Redesigning a minibinder against an SCO family protein

The target is an SCO family protein from Pelistega.

Target sequence: MMKRFVLWLGLFLCLNGSSYAKLHGSSIEGTSLGRAWTAINTKGQVLSAEQMRGKLSLYFFGFTQCPDVCPTTLLSLSEMLTLLDEGEREQVRVVLVSIDPERDTPEILKAYLANFGADFEGLTGSSAQIKQLATSFKVFYRKTPLKNGTYTMEHSANLFLLDKKGNAKLFYYGDVKPESLASDIKTLLND

Starting binder: TVIEILRRFQKAVKRMLSKIEKKIEKSNNPDKKSKDRKRKRRLLKILQRIQKRLQREEKKMKR

Backbone model:
């Protein structure tokens, strides 16, 4: 009697463990990443971190004058959204945070984002707002002078996924496959 | 400027198209080819949208 109960309990635990979906992103659960900030959206409206709640939010830090990594990443994110059904897409927000707010005005950011075949949120603001926002995610960036007297921005192409309550959940490197992102998002939406 | 941003984006999309065309030509996997052709079609639509916007913005500049 007792041996059969223990065997059945062990089998039950193994089945429950096997039922959990594999996540492709690295867990950042329990951190305070991205919980408090303000910024300006592409309509020129002030937004706060709290106003992003109600949807899964995938954050990417970049800028419109980035020659290759940013457009490649944003096109990959646009592909990821096509792997979701309409109901799933309505529960997800993809956000470009500009690290170059002096050149990326709301109008410039809006014009840039309109070209990716998806409805992306864009965040810019004062230099102080963007520095504070980036610091809240522990994202660092710097200005690098160019030979022609202008500059570029150096930054990591990492992605941060926050849940509907604004809690940090998953981290990705910028080369993550669209299929992997979509799979993780579907898993989190079903929980 | 908006024109400079659109020209940089156009260049990036053209590079991505060139890369995916080479992948399609070299692949022997029909499923991989099908996925890459779908990606190529999406990139072509994006490129057409960029080109149309560039024409509008360049026309505004000449006024």
């Amino acid at each position: 009697m007792m041996k059969r109960f223990v065997l059945w309990l062990g089998l039950f635990l193994c089945l429950n463990g096997s039922s959990y979906a594999k996540l492709h992103g690295s867990s950042i659960e329990g951190t305070s990443l991205g919980r408090a900030w303000t910024a300006i959206n592409t309509k020129g409206q002030v937004l706060s971190a709290e106003q992003m709640r109600g949807k899964l939010s995938l954050y990417f830090f970049g800028f419109t004058q980035c020659p290759d990594v940013c457009p490649t990443t944003l096109l990959s994110l646009s592909e990821m959204l096509t792997l979701l059904d309409e109901g799933e897409r309505e529960q997800v927000r993809v956000v470009l945070v500009s690290i170059d707010p002096e050149r990326d005005t709301p109008e410039i950011l809006k014009a840039y984002l309109a070209n990716f075949g998806a409805d992306f949120e864009g965040l810019t603001g004062s230099s102080a707002q963007i520095k504070q926002l980036a610091t809240s995610f522990k994202v660092f960036y710097r200005k690098t002078p160019l030979k022609n007297g202008t500059y570029t921005m150096e930054h990591s192409a990492n992605l941060f996924l926050l849940d509907k309550k604004g809690n940090a959940k998953l981290f990705y490197y910028g080369d993550v496959k669209p299929e992997s992102l979509a799979s993780d998002i579907k898993t989190l939406l079903n929980d | 400027t908006v024109i400079e941003i659109l020209r940089r984006f156009q260049k990036a999309v053209k590079r991505m198209l060139s890369k995916i065309e080479k992948k399609i030509e070299k692949s022997n996997n029909p499923d991989k080819k099908s996925k890459d052709r779908k990606r190529k079609r999406r990139l072509l639509k994006i490129l057409q949208r960029i080109q149309k916007r560039l024409q509008r913005e360049e026309k505004k500049m000449k006024r």

All structures here are models, and every effect on binding comes from a computed interface score rather than an experiment.

Step 1. F9K+V13W+R53H changes two residues in the binder's first helix and one in its second. The starting design, our parent, has no reliable placement on the target, so their contacts are unknown. The variant is inferior by the score. It also lacks a dependable pose, leaving no structural explanation.

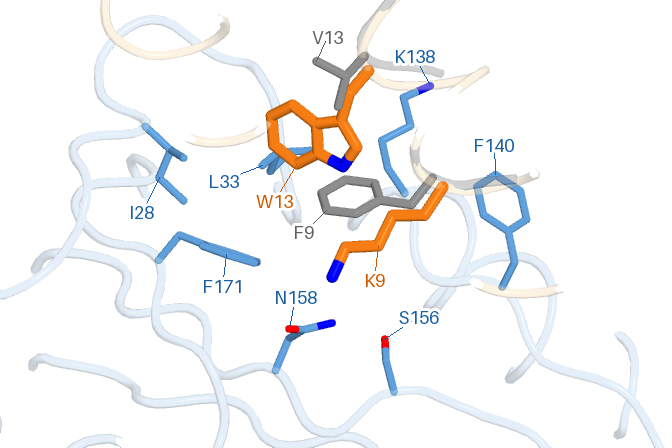
F9K and V13W near target Ile28, Phe140 and Phe171, with the old binder overlaid on the new pose; old side chains are gray, new ones orange and target residues blue. Only one of the repeated predictions is pictured each time, with dashes for its possible hydrogen bonds; the text counts only contacts that most of the models share.

Step 2. R42Q+R49F+L54I removes two positive charges from the second helix and exchanges a leucine for its isomer, again with no known contacts. Predicted binding is weaker. The placement remains uncertain, and no single replacement can be blamed.

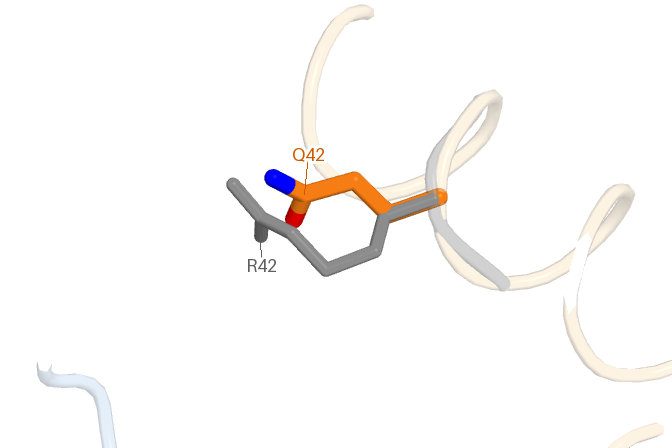
R42Q, with the old binder overlaid on the new pose and no target residue close enough to draw.

Step 3. R53N shortens and neutralizes a second-helix side chain of the still unplaced parent. The modelled interface improves greatly, and this design becomes the parent. The binder now adopts a defined pose, with Asn53 hydrogen-bonded to target Asn115. A short amide, able to donate and accept hydrogen bonds, probably fits here better than a long arginine. Histidine came with other replacements in step 1, so it offers no clean comparison.

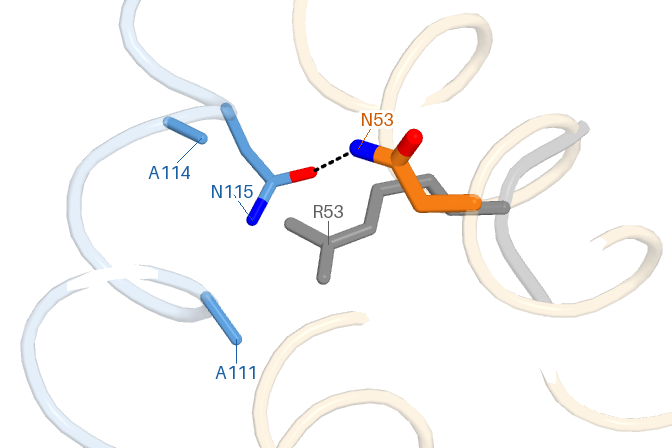
R53N beside target Ala111, Ala114 and Asn115.

Step 4. Q48R adds a charge to the second helix, where Gln48 has no persistent target contact. Predicted binding is essentially unchanged, and the parent stays. Arg48 finds no steady partner either, which likely explains the indifference.

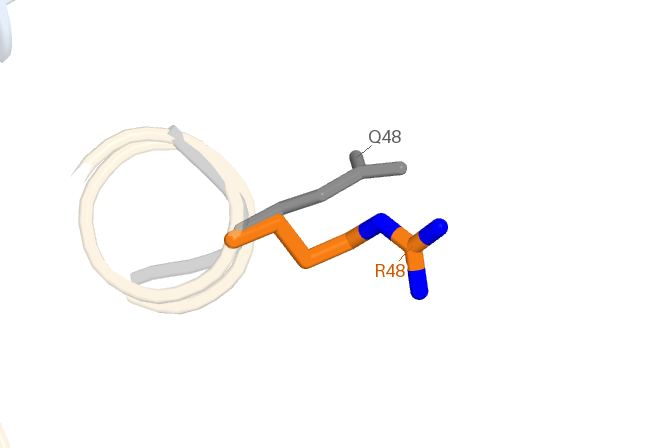
R48 replacing Gln48, with no target residue close enough to draw.

Step 5. F9Y+R15H+R49K alters three interface residues. Binder Phe9 rests against target Pro71, Tyr112, Asn115 and Phe116; Arg15 hydrogen-bonds to the backbone of target Pro67; and Arg49 lies against target Asn115, bonding to its backbone. The variant is predicted to bind far more weakly, and the reliable pose is lost. A hydroxyl may sit poorly in the largely nonpolar surroundings of Phe9, or the shorter replacements may miss the arginines' partners, but these effects cannot be separated.

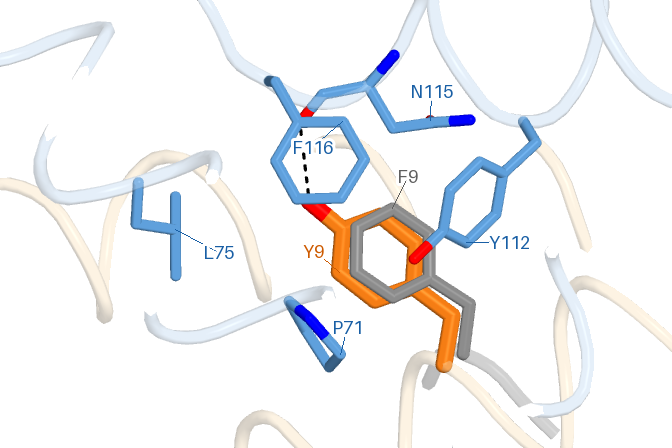
F9Y among target Pro71, Leu75, Tyr112, Asn115 and Phe116.

Step 6. I5F puts an aromatic ring in the first helix, where Ile5 touches target Thr64, Gln65, Ile108 and Tyr112. The result is about level with the parent by the score and is not kept. Phe5 trades Gln65 for Ala111, and the pose shifts. Binder Met16 moves from target Thr72 to Pro67 and Asp68, and binder Arg42 reaches target Ser76, while binder Arg8 leaves Gln65 and Arg15 loses its hydrogen bond. Gains and losses seem to cancel.

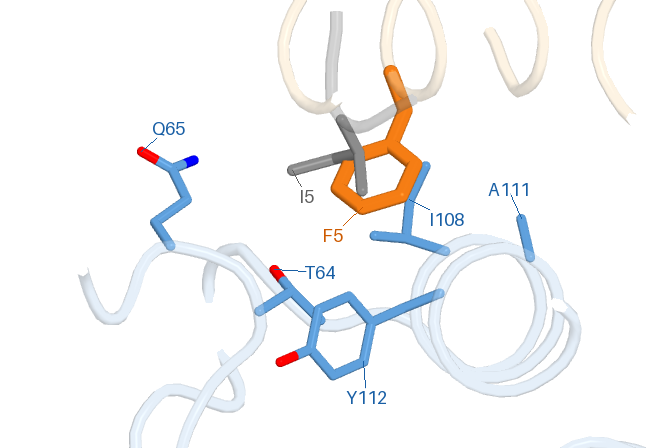
I5F with target Thr64, Gln65, Ile108, Ala111 and Tyr112.

Step 7. R8E reverses the charge of a first-helix residue that leans on target Gln65. Predicted affinity hardly moves, so the parent stands. Glu8 makes no lasting contact, while binder Val2 picks up target Ile108. The contact with Gln65 appears dispensable.

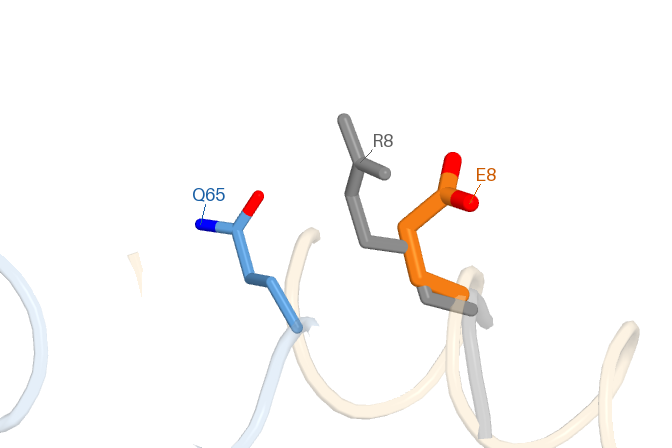
R8E next to target Gln65.

Step 8. R15Q+R49L replaces the binder arginines that bond to the target backbone at Pro67 and Asn115. The pair is expected to reduce affinity. Gln15 has no steady partner, and Leu49 touches Asn115 but cannot hydrogen-bond through its side chain. Binder Phe9 and Ile46 gain target Leu75, while the start of the first helix loses contacts with target Gln65 and Glu107. Losing either arginine could account for the decline.

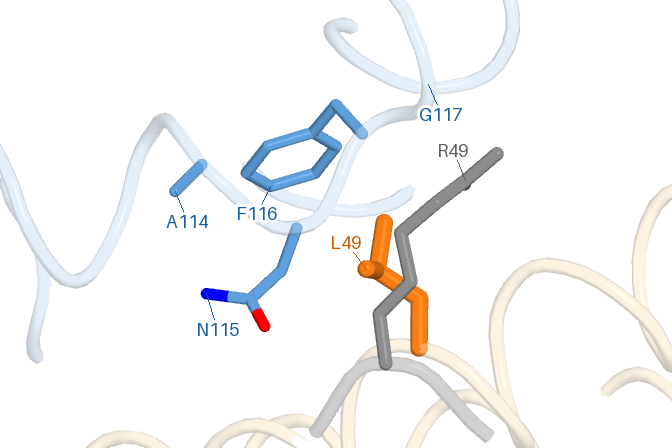
R49L beside target Ala114, Asn115, Phe116 and Gly117.

Step 9. R42L makes a second-helix position hydrophobic where the arginine lies across target Leu75 and Glu79. The modelled interface deteriorates. Leu42 keeps both neighbors and adds target Ser78, although binder Ile46 loses target Asn115. Arginine probably suits this mixed surface, offering an aliphatic stem to Leu75 and a positive tip near Glu79.

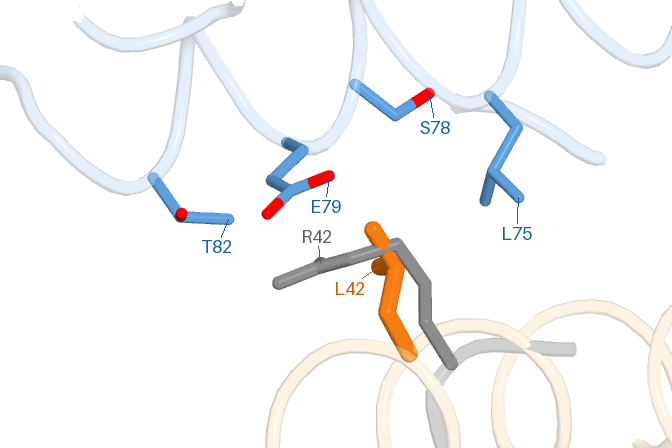
R42L with target Leu75, Ser78, Glu79 and Thr82.

Step 10. K19A+R49Y replaces binder Lys19, which forms a salt bridge with target Asp68, and Arg49, which bonds to the backbone of target Asn115. Predicted binding is much weaker. Ala19 has no steady contact, and Tyr49 touches Asn115 without the hydrogen bond. Binder Arg8 gains a bond to target Gln65, apparently too little to offset the two lost polar links, whose separate costs are unknown.

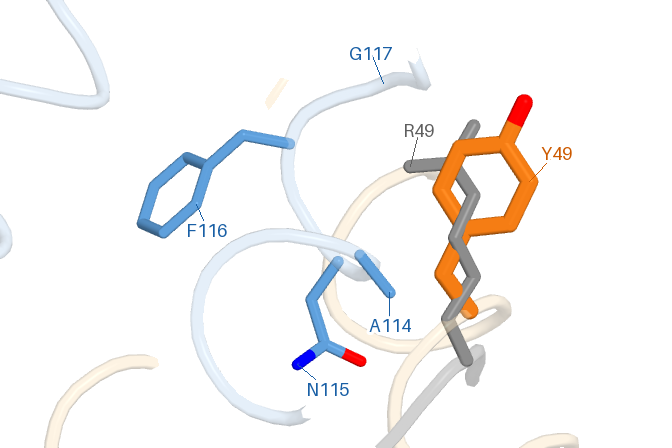
R49Y beside target Ala114, Asn115, Phe116 and Gly117.

Step 11. T1S+D36L changes the binder's N-terminal Thr1, which grazes target Ile108, and Asp36, a second-helix residue with no persistent target contact. This design is predicted to bind more tightly and becomes the parent. Ser1 still only brushes Ile108 and Leu36 has no steady partner, so the contacts do not explain the gain. Leucine generally favors a helix more than aspartate does, but neither replacement is tested alone.

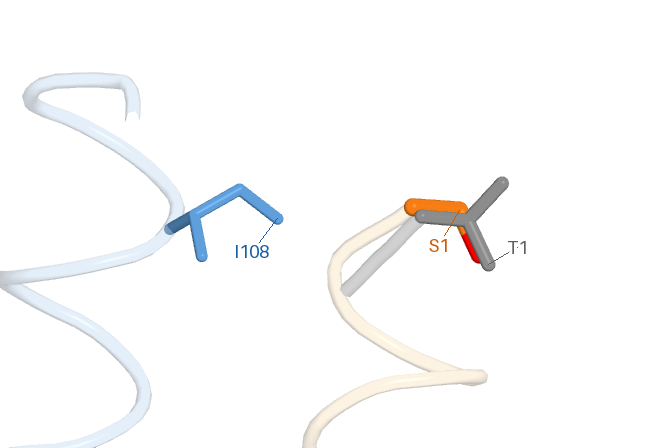
T1S near target Ile108.

Step 12. R15Y puts an aromatic side chain in place of the binder arginine bonded to the backbone of target Pro67. The modelled interface deteriorates sharply. Tyr15 makes no stable contact, and binder Ile46 loses target Asn115. The missing hydrogen bond is unlikely to be the whole reason, since step 6 loses it without a net penalty. Arginine's charge near target Asp68 may matter, which would also fit the histidine and glutamine variants.

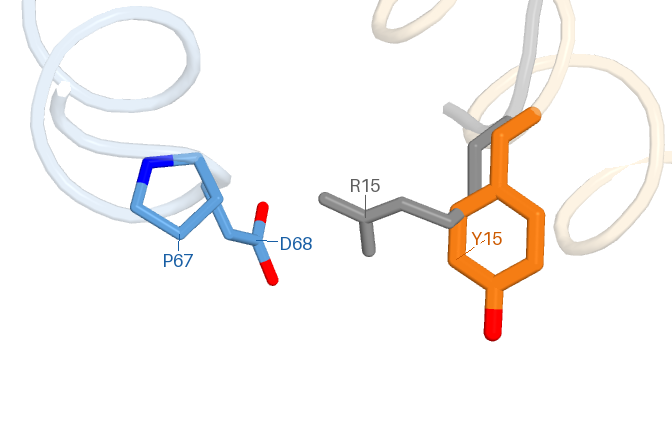
R15Y near target Pro67 and Asp68.

Step 13. I5F+L43I+I46M changes three hydrophobic binder residues. Ile5 touches target Thr64, Gln65, Ile108 and Tyr112, Leu43 meets target Leu75, and Ile46 sits against target Asn115 and Phe116. The combination is expected to enhance affinity and is carried forward as the parent. Phe5 again trades Gln65 for Ala111. Ile43 only skims Leu75, but the longer, flexible Met46 reaches it while keeping Asn115 and Phe116, and binder Arg42 forms a salt bridge with target Glu79. Binder Val2 loses Ala111, Arg8 loses Gln65, and Arg15 loses its hydrogen bond. Since I5F alone is neutral on the earlier parent, repacking around Leu75 plausibly contributes, though no replacement can take sole credit.

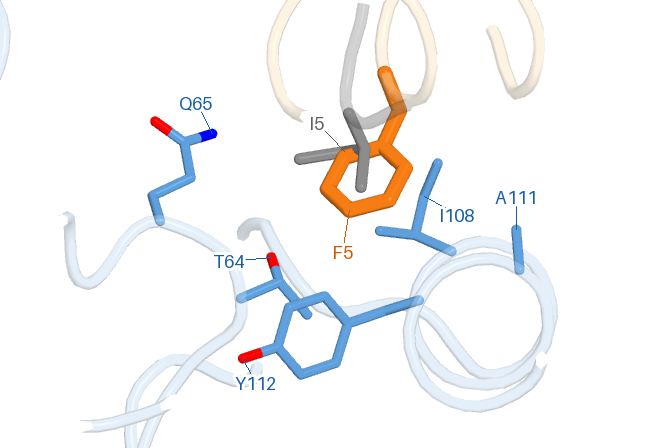
I5F with target Thr64, Gln65, Ile108, Ala111 and Tyr112.

Step 14. K62A trims a lysine near the binder's C-terminus that has no lasting target contact. By the score the variant is comparable to the parent, which is retained. Ala62 also stays clear of the target, so this position probably contributes little.

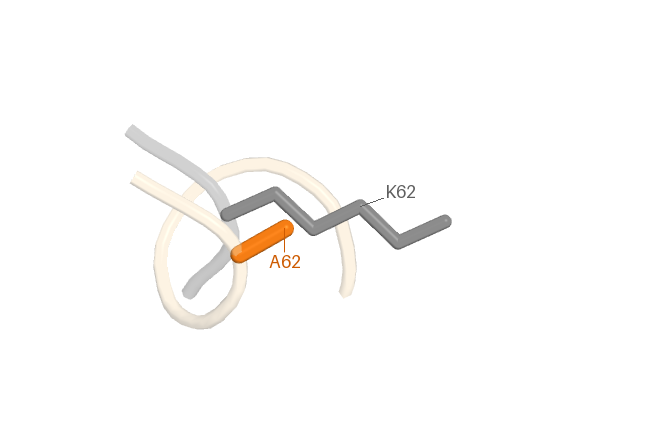
K62A, with no target residue close enough to draw.

Step 15. F5Y+R39L adds a hydroxyl to binder Phe5, which contacts target Thr64, Ile108, Ala111 and Tyr112, and replaces Arg39, which grazes target Thr72. Predicted binding stays about the same, and the pair is not adopted. Tyr5 hydrogen-bonds to the Thr64 backbone but gives up Ala111, Leu39 just brushes target Leu75, and binder Phe9 loses target Phe116. The new bond may merely compensate for lost packing.

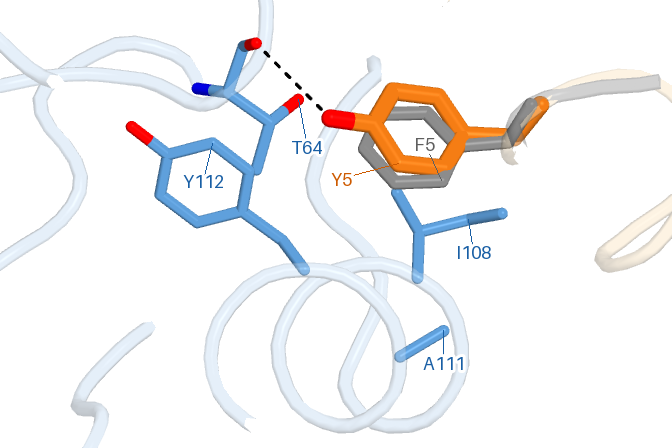
F5Y with target Thr64, Ile108, Ala111 and Tyr112.

The best design is that of step 13, carrying T1S+I5F+D36L+L43I+I46M+R53N. It has a confidently modelled interface and is predicted to bind far more tightly than the start.

Final binder: SVIEFLRRFQKAVKRMLSKIEKKIEKSNNPDKKSKLRKRKRRILKMLQRIQKNLQREEKKMKR

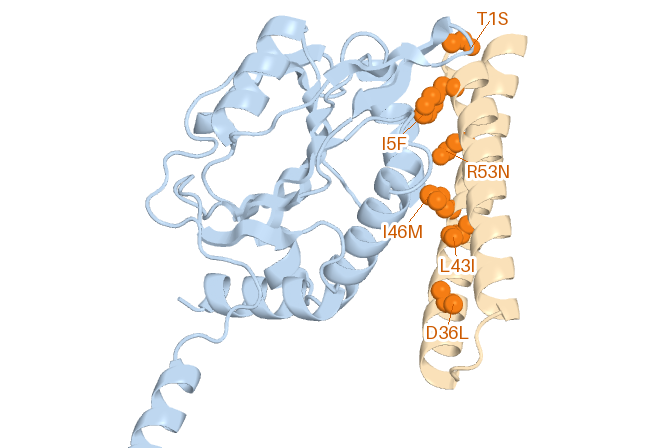
The final complex, with the target pale blue, the binder pale orange and side chains that differ from the start as orange spheres.

The predictions favor a hydrophobic center edged by polar contacts. Binder Phe5 and Phe9 flank target Tyr112, Met46 spans target Leu75 and Phe116, and Met16 covers target Pro71. Position 5 accepts isoleucine or an aromatic ring, while position 9 is safest left as phenylalanine. Target Asn115 is the hub, touched by binder Phe9, Met46, Arg49 and Ile50 and hydrogen-bonded by Asn53, whose short amide brings the clearest single gain.

At the edges, the models favor positive side chains: binder Lys19 for target Asp68, Arg42 for target Glu79, and Arg15, although its hydrogen bond does not persist. Avoid tyrosine at 15 and leucine at 42, and be wary of replacing Lys19 or Arg49, though the evidence there comes only from combined replacements. Binder positions 8, 48 and 62 tolerate the changes tried, and the like-charge approach of binder Lys35 to target Lys177 remains untested.